# Editing a minibinder against an ASCH domain-containing protein

Our target is an ASCH domain-containing protein from Bacilli.

Target sequence: METKIKQFWDDFAAEHGLVNVSEPEAWSFGTDADTLAQLVKQGIKTATTSGFELYAFDNDPLPKVGEYNIILDSQNEPVCVTKTKVVEVLPFKYISAEHAYHEGEGDRSYDYWHQVHVDFFTKEYASYNATFTPESKCVCEVFELVE

Starting minibinder: RRLIWELSEEAYAFFRILQRVVREYGWKALRRYYEEMLPELPEEEREYLEAAYEEVVRMMRRPGQ

Co-folded model of the target and the binder:
């Protein structure tokens, strides 16, 4: 398994002339990983939202502009590569309908996006004995598919 | 920092189990499974489970939808 992901990156980097770049993170979306990965590959999904406090809970650095990412499916097979373009931290309640649309989920409406993310973050924060609220800070990323 | 492709085969087997626990039962269930399983393992296997747990948290915490 490990070899397939590394081989994918080595081949991708060679094809795109990526020299002396930091090795990418490889990860999958927490829910519906196959669907969301395909949305990214199709250019429909160009944004994502994470809980800001979760980075501190896990002692992880925030994402940075310019980072490459390997998006995996539910079987940990590489689907595509993205490059982070925007990283912005703001309260959940201020996330725009435009951002929600670019997350590409369901009917791409704010109402659908909002309900799904309230449900998701409520469960995720509870696992750390924390409470997600409309005031909770979120990390909003915009990324581009690298073709 | 490159964690998933740096896992041993043994740790990766645990990673796949933990990954399914999170997907099917959630993060609370994952934490309970880990805490209950860890003391039941021989010392060497504990290191594999610990590495897998760390990687599942790091890799799957970036869910965004």
């Amino acid at each position: 398994m490990e070899t397939k992901i590394k081989q994918f990156w080595d081949d991708f980097a060679a094809e795109h002339g990526l020299v002396n770049v930091s090795e990418p993170e490889a990860w999958s979306f927490g829910t519906d990983a196959d669907t969301l990965a395909q949305l990214v590959k199709q250019g429909i999904k160009t944004a994502t939202t994470s809980g800001f406090e979760l980075y501190a809970f896990d002692n992880d650095p925030l994402p940075k502009v310019g980072e490459y990412n390997i998006i995996l499916d539910s079987q940990n097979e590489p689907v595509c590569v993205t490059k982070t373009k925007v990283v912005e931290v703001l309260p959940f309640k201020y996330i725009s309908a435009e951002h929600a649309y670019h997350e590409g989920e369901g009917d791409r409406s704010y109402d659908y996006w909002h309900q799904v993310h309230v449900d998701f973050f409520t469960k995720e924060y509870a696992s750390y004995n924390a409470t997600f609220t409309p005031e909770s800070k979120c990390v909003c990323e915009v990324f581009e598919l690298v073709e | 920092r490159r964690l998933i492709w740096e896992l041993s085969e043994e740790a990766y087997a645990f990673f796949r189990i933990l990954q399914r626990v999170v997907r099917e039962y959630g993060w609370k269930a994952l934490r309970r499974y880990y805490e209950e399983m860890l003391p039941e393992l021989p010392e060497e296997e504990r290191e594999y489970l610990e590495a897998a747990y760390e990687e599942v948290v790091r890799m799957m915490r970036r869910p965004g939808q």

Every structure and outcome here is a computer prediction, with no laboratory measurement behind it.

## The binder's terminal loops and helices

We begin with R2L+E6P, in the binder's N-terminal loop. Our baseline, the best design so far, is the starting sequence, and it has no reliable placement on the target, so we cannot say what R2 or E6 touches. The variant is predicted to bind worse. Its own placement is uncertain too. It gives up charges and stiffens the loop with a proline, but we have no contacts to tell us which matters.

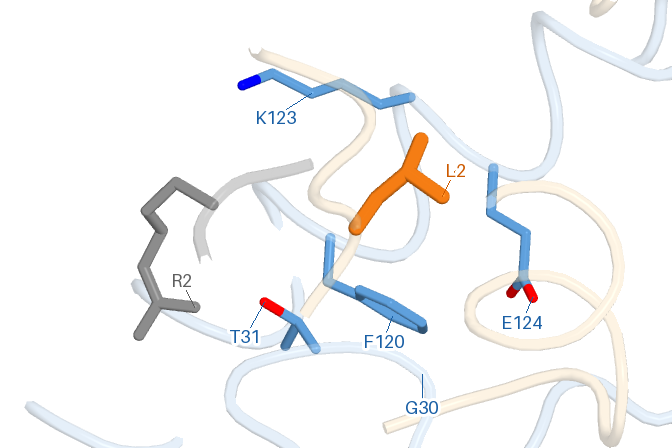
R2L near target G30, F120 and E124, with the old binder laid onto the new pose; in close-ups, old side chains are gray, new ones orange and target residues blue. These views use one predicted model apiece and draw its polar contacts as dashes; the text goes by what most predictions agree on, which may be fewer bonds.

Next, I4V+M59Y shortens a side chain in that loop and puts an aromatic ring in helix 3. Neither old residue has a known partner. We expect a weaker binder from this pair. The complex remains unsettled, and the two effects cannot be separated.

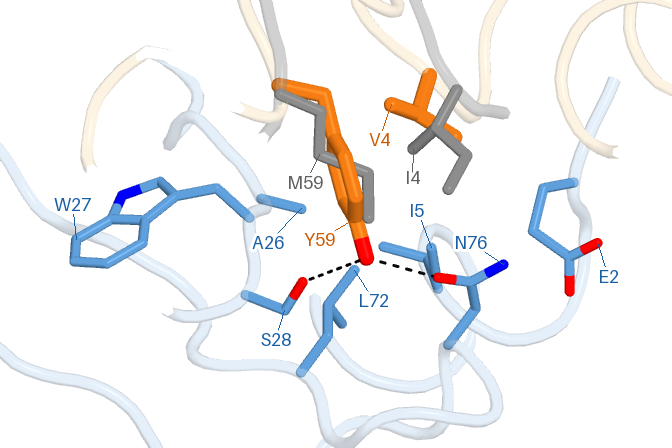
I4V and M59Y, with target E2, I5, W27, S28 and L72.

R16T+M59F+P63Y+Q65Y removes a charge from helix 1 and loads helix 3 and the C-terminal tail with rings, again at positions with no assignable contacts. These edits are predicted to weaken binding. No dependable arrangement emerges. Aromatic rings can bury plenty of surface, but they generally need a site that fits them.

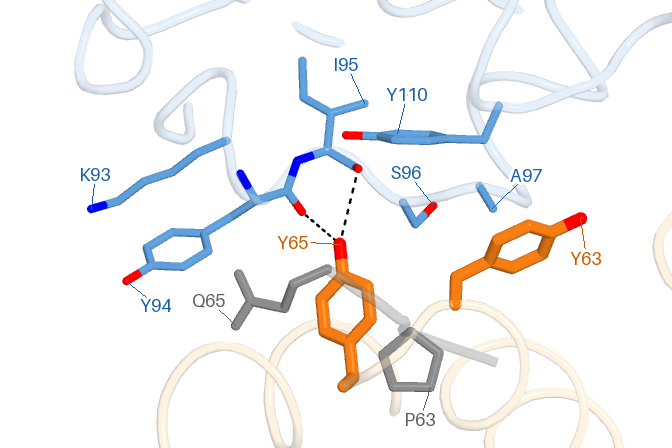
P63Y and Q65Y near target K93, Y94 and Y110, with the old binder laid onto the new pose.

Y12F+F15Y+K28H+M59F touches all three helices, whose partners are still unknown. This variant is also expected to bind worse, and it finds no convincing position. Each variant with a ring at binder position 59 has now lost ground, although that ring has always come with other edits.

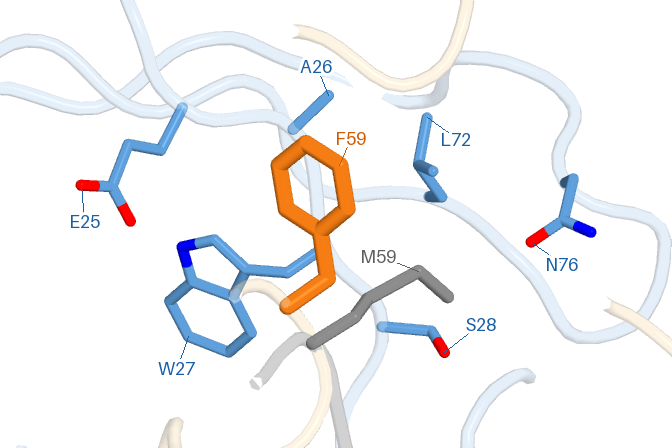
M59F, with target A26, W27, S28 and L72.

With R61A+R62K we change neighboring arginines in the tail, neither of which we can place against the target. The prediction is weaker binding. The docking stays ambiguous. Alanine removes a charge and lysine offers fewer hydrogen bond donors than arginine, which might matter on a target this rich in acidic residues.

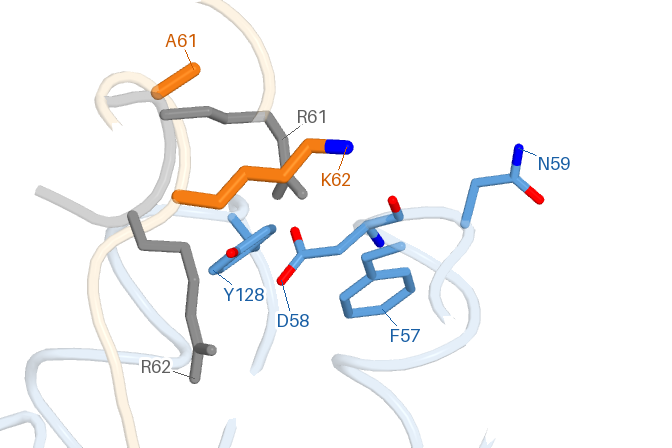
R61A and R62K near target F57, D58 and Y128, with the old binder laid onto the new pose.

R2M+W5R returns to the N-terminal loop, trading away an arginine and introducing another in place of tryptophan. The old contacts are unknown. This pair is predicted to weaken binding, and without a trustworthy complex we have no structural explanation.

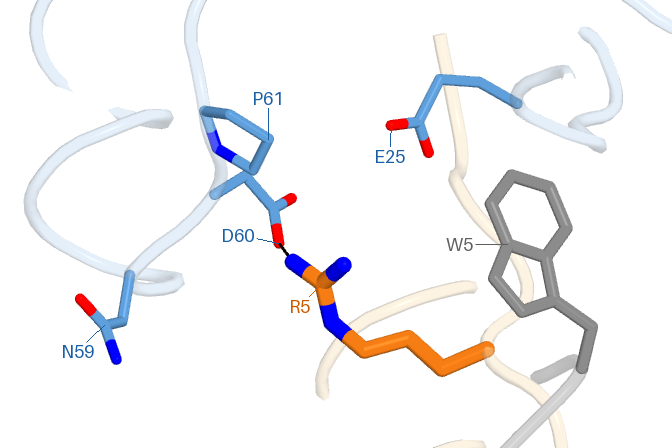
W5R near target E25, N59 and D60, with the old binder laid onto the new pose.

Now consider P63G, which replaces a tail proline that has no defined partner. The variant is expected to be a stronger binder, and it becomes the baseline. We can now read an interface, in which the backbone of binder G63 hydrogen bonds to the backbone of target T49. Proline restricts the chain and lacks an amide hydrogen, while glycine bends freely and takes up little room. That probably lets the tail lie close against the target, something the earlier tyrosine would not offer.

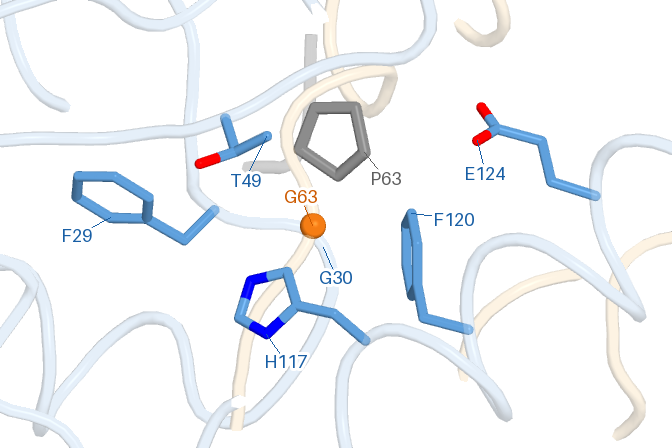
P63G, with target F29, G30, T49 and H117.

## Helices 1 and 2 and the C-terminal tail

R31Q is in helix 2. Binder R31 hydrogen bonds to the backbone of target S127 and rests against S127 and Y128. Predicted binding is about the same, so we keep the baseline. Glutamine retains the hydrogen bond and the S127 contact but no longer reaches Y128; elsewhere, binder Q65 leaves target V116. A neutral hydrogen bond donor seems sufficient here.

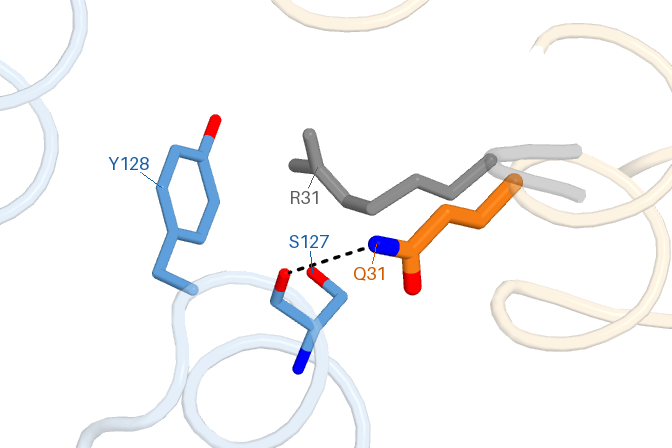
R31Q, with target S127 and Y128.

R1F+R31L+G63W+Q65S changes four residues that engage the target. Binder R1 forms a salt bridge with target E25, R31 holds S127, and G63 pairs with T49. Binder Q65 hydrogen bonds to target E105 and Y112 and touches V116. This variant is predicted to bind far worse, and we lose any reliable placement. Tryptophan may be too large for the space glycine occupies, but the side chains at 1 and 31 also lose their polar groups, so no single edit can take the blame.

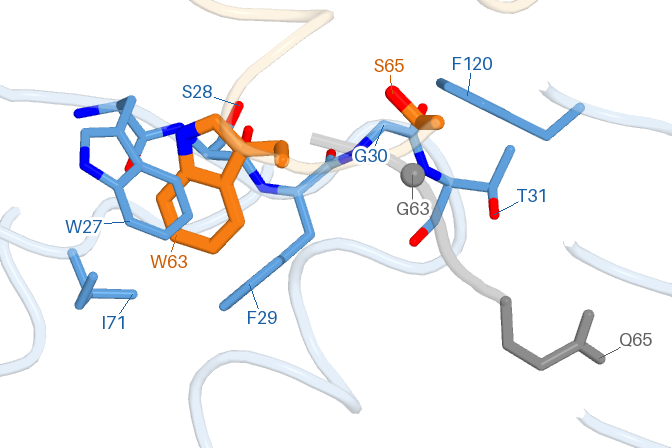
G63W and Q65S near target W27, F29, G30 and F120, with the variant laid onto the earlier design's pose.

E9P puts proline in helix 1, where binder E9 only grazes target M1. We expect essentially unchanged binding. The proline brushes target E2 instead. It is probably tolerated because it sits near the start of the helix, where the missing amide hydrogen costs little.

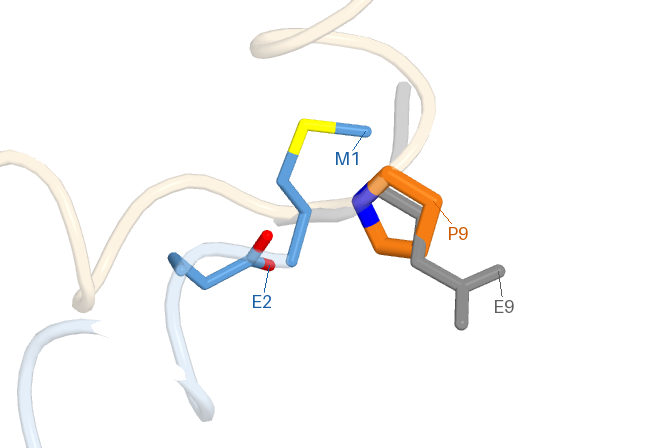
E9P, with target M1 and E2.

Next is R23N+Q65T. Binder R23, in helix 1, hydrogen bonds to target S28 and the backbone of S74, while Q65 sits among target E105, Y112 and V116. The pair leaves predicted binding about where it was. N23 makes only a glancing contact with target G30, and T65 keeps the backbone bond to E105 and the V116 contact but loses Y112. Binder Y12 gains contact with target E2, while binder R58 loses its salt bridge to target E25. Either the lost bonds contribute little or the rearrangement compensates for them.

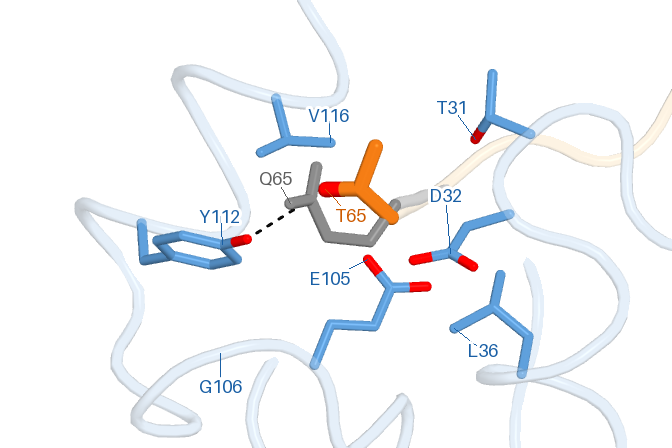
Q65T, with target E105, Y112 and V116.

Q65L changes that terminal residue alone, putting a hydrophobic side chain where glutamine bonds to target E105 and Y112. Again, no real change in binding is predicted. Leucine keeps only the V116 contact. Binder Y12 gains a hydrogen bond to target E2, R58 loses target E25, and G63 switches its backbone bond from target T49 to H117. Glutamine thus seems dispensable, and the value of G63 may lie more in its size and flexibility than in one particular bond.

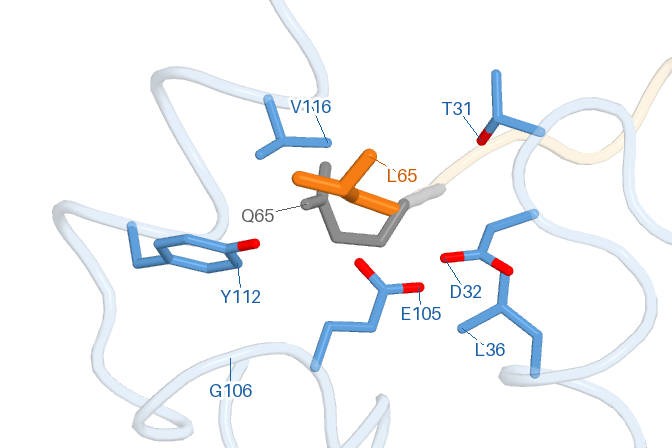
Q65L, with target E105, Y112 and V116.

## The N-terminal loop and helices 2 and 3

L3R+V57K replaces two hydrophobic residues with positive ones. Binder L3 lies against target E23, and V57, in helix 3, is barely within reach of target D58 and Y128. The edits are predicted to strengthen binding, and both go into the baseline. R3 forms a salt bridge with target E25 and hydrogen bonds to the backbones of E23 and P24. K57 pairs with target D58 and leans on Y128. Binder W27 also gains target K123 and binder R62 gains target F29, while R31 lets go of Y128. Long, positive side chains plausibly suit these acidic patches, though we cannot divide the credit.

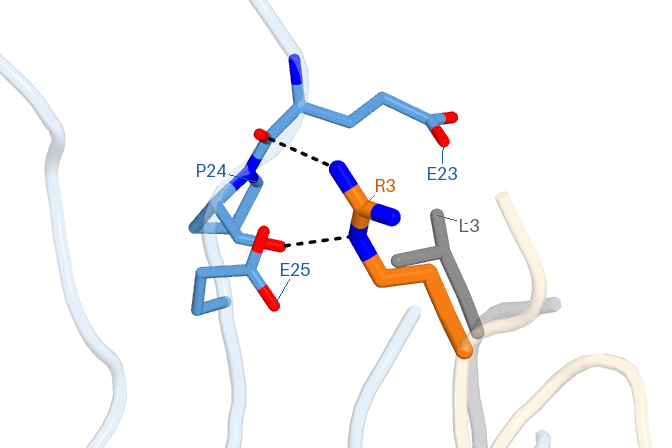
L3R, with target E23, P24 and E25.

W5E comes next. Binder W5 spreads its ring across target E2, I5, K6, P24 and A26. The variant is expected to be a weaker binder. Glutamate keeps only the E2 contact and sits close to the like charge of target E23. Binder R3 trades its hydrogen bond to the E23 backbone for a salt bridge with that residue. In this setting, lost packing and charge repulsion are the likely costs.

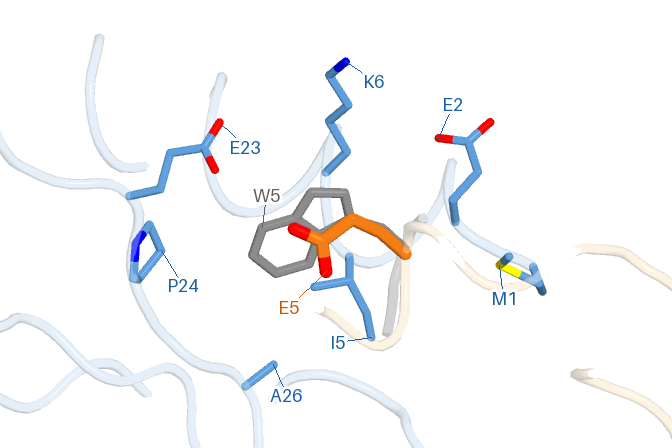
W5E, with target E2, I5, K6, E23 and P24.

E54K+M59V alters helix 3. Binder E54 has no consistent partner, while M59 rests on target W27 and L72. This variant is predicted to bind better and becomes the baseline. V59 keeps the W27 contact, and its backbone now hydrogen bonds to that of target S28. Binder R3 gains contact with target E23 but loses its E25 salt bridge. A compact side chain may let the backbones approach, which would fit the earlier results with rings at 59. K54 also has no regular partner, but it could help by making the binder more positive overall.

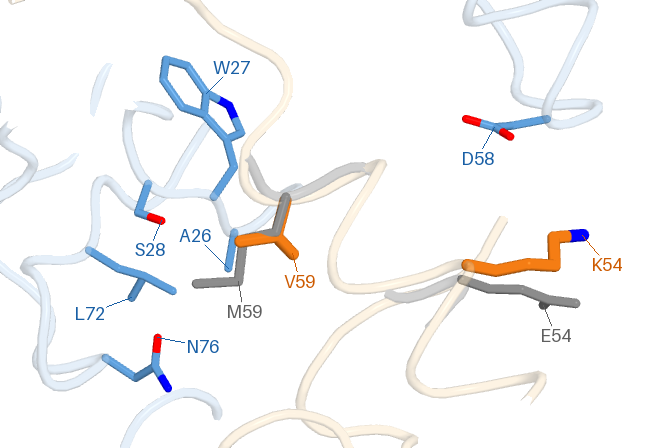
E54K and M59V, with target W27, S28, D58 and L72.

Now take R2I+W5E+W27F+M60L. Binder R2 has no lasting contact, and W5 covers the target patch around I5 and P24. Binder W27, in helix 2, lies against target F120, K123 and E124, and M60, in helix 3, touches target G30. Together, the edits are predicted to strengthen binding, and all four are carried forward.

I2 now sits against target I5 and K6. E5 nestles among target M1, E2, T3 and I5 and hydrogen bonds to the backbones of K4, I5 and K6. F27 keeps F120 and E124, and L60 keeps G30. Binder R3 leaves target E23 and P24 and gains a salt bridge to D60, while binder I4 reaches target N76.

Why does W5E fare differently in this company? The loop appears to rearrange, with isoleucine taking over part of the tryptophan's packing. That may free glutamate to cap the start of the target's first helix, where exposed backbone amides welcome a negative charge. This is an inference, since the other three edits are never tried alone.

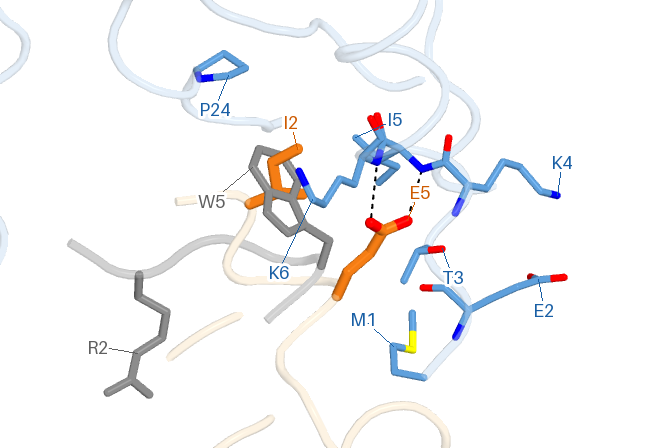
R2I and W5E, with target M1, E2, T3, K4, I5 and K6.

## The whole interface

That variant is the best design overall. It carries R2I+L3R+W5E+W27F+E54K+V57K+M59V+M60L+P63G, has a confidently modelled interface, and is predicted to bind far better than the starting design.

Final sequence: RIRIEELSEEAYAFFRILQRVVREYGFKALRRYYEEMLPELPEEEREYLEAAYKEVKRVLRRGGQ

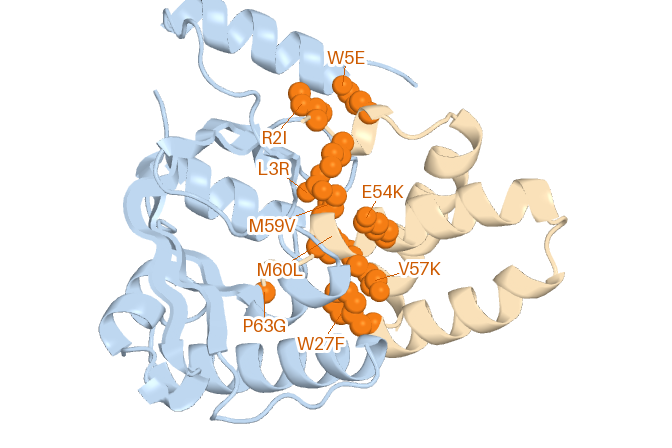
The final complex, with the target pale blue, the binder pale orange and side chains that differ from the start shown as orange spheres.

So what does this target want? The predictions favor a binder whose helix 3 and tail come close enough to pair backbones: binder V59 with target S28, R62 with G30, and G63 with T49. Glycine at 63 has the clearest support, and a compact hydrophobic residue appears to suit 59. Proline at 63 is disfavored, and aromatic rings at either position occur only in variants predicted to bind worse.

They also favor positive side chains facing the target's acidic residues. In the final model, binder R3 pairs with target E25 and D60, R61 with D58 and D60, and R62 with E141, while K57 rests on Y128. Helix 2 offers an aromatic ring at 27 to target F120 and a hydrogen bond donor at 31 to S127. Polar residues of helix 1 reach target Q75 and N76, and positions 9 and 65 tolerate some variation.

In the N-terminal loop, the predictions favor covering target I5 and K6 with a hydrophobic side chain, either binder W5 or I2. Glutamate at 5 appears to suit an arrangement in which it meets the backbone of the target's first helix. Avoid it where it leaves that patch uncovered and faces target E23.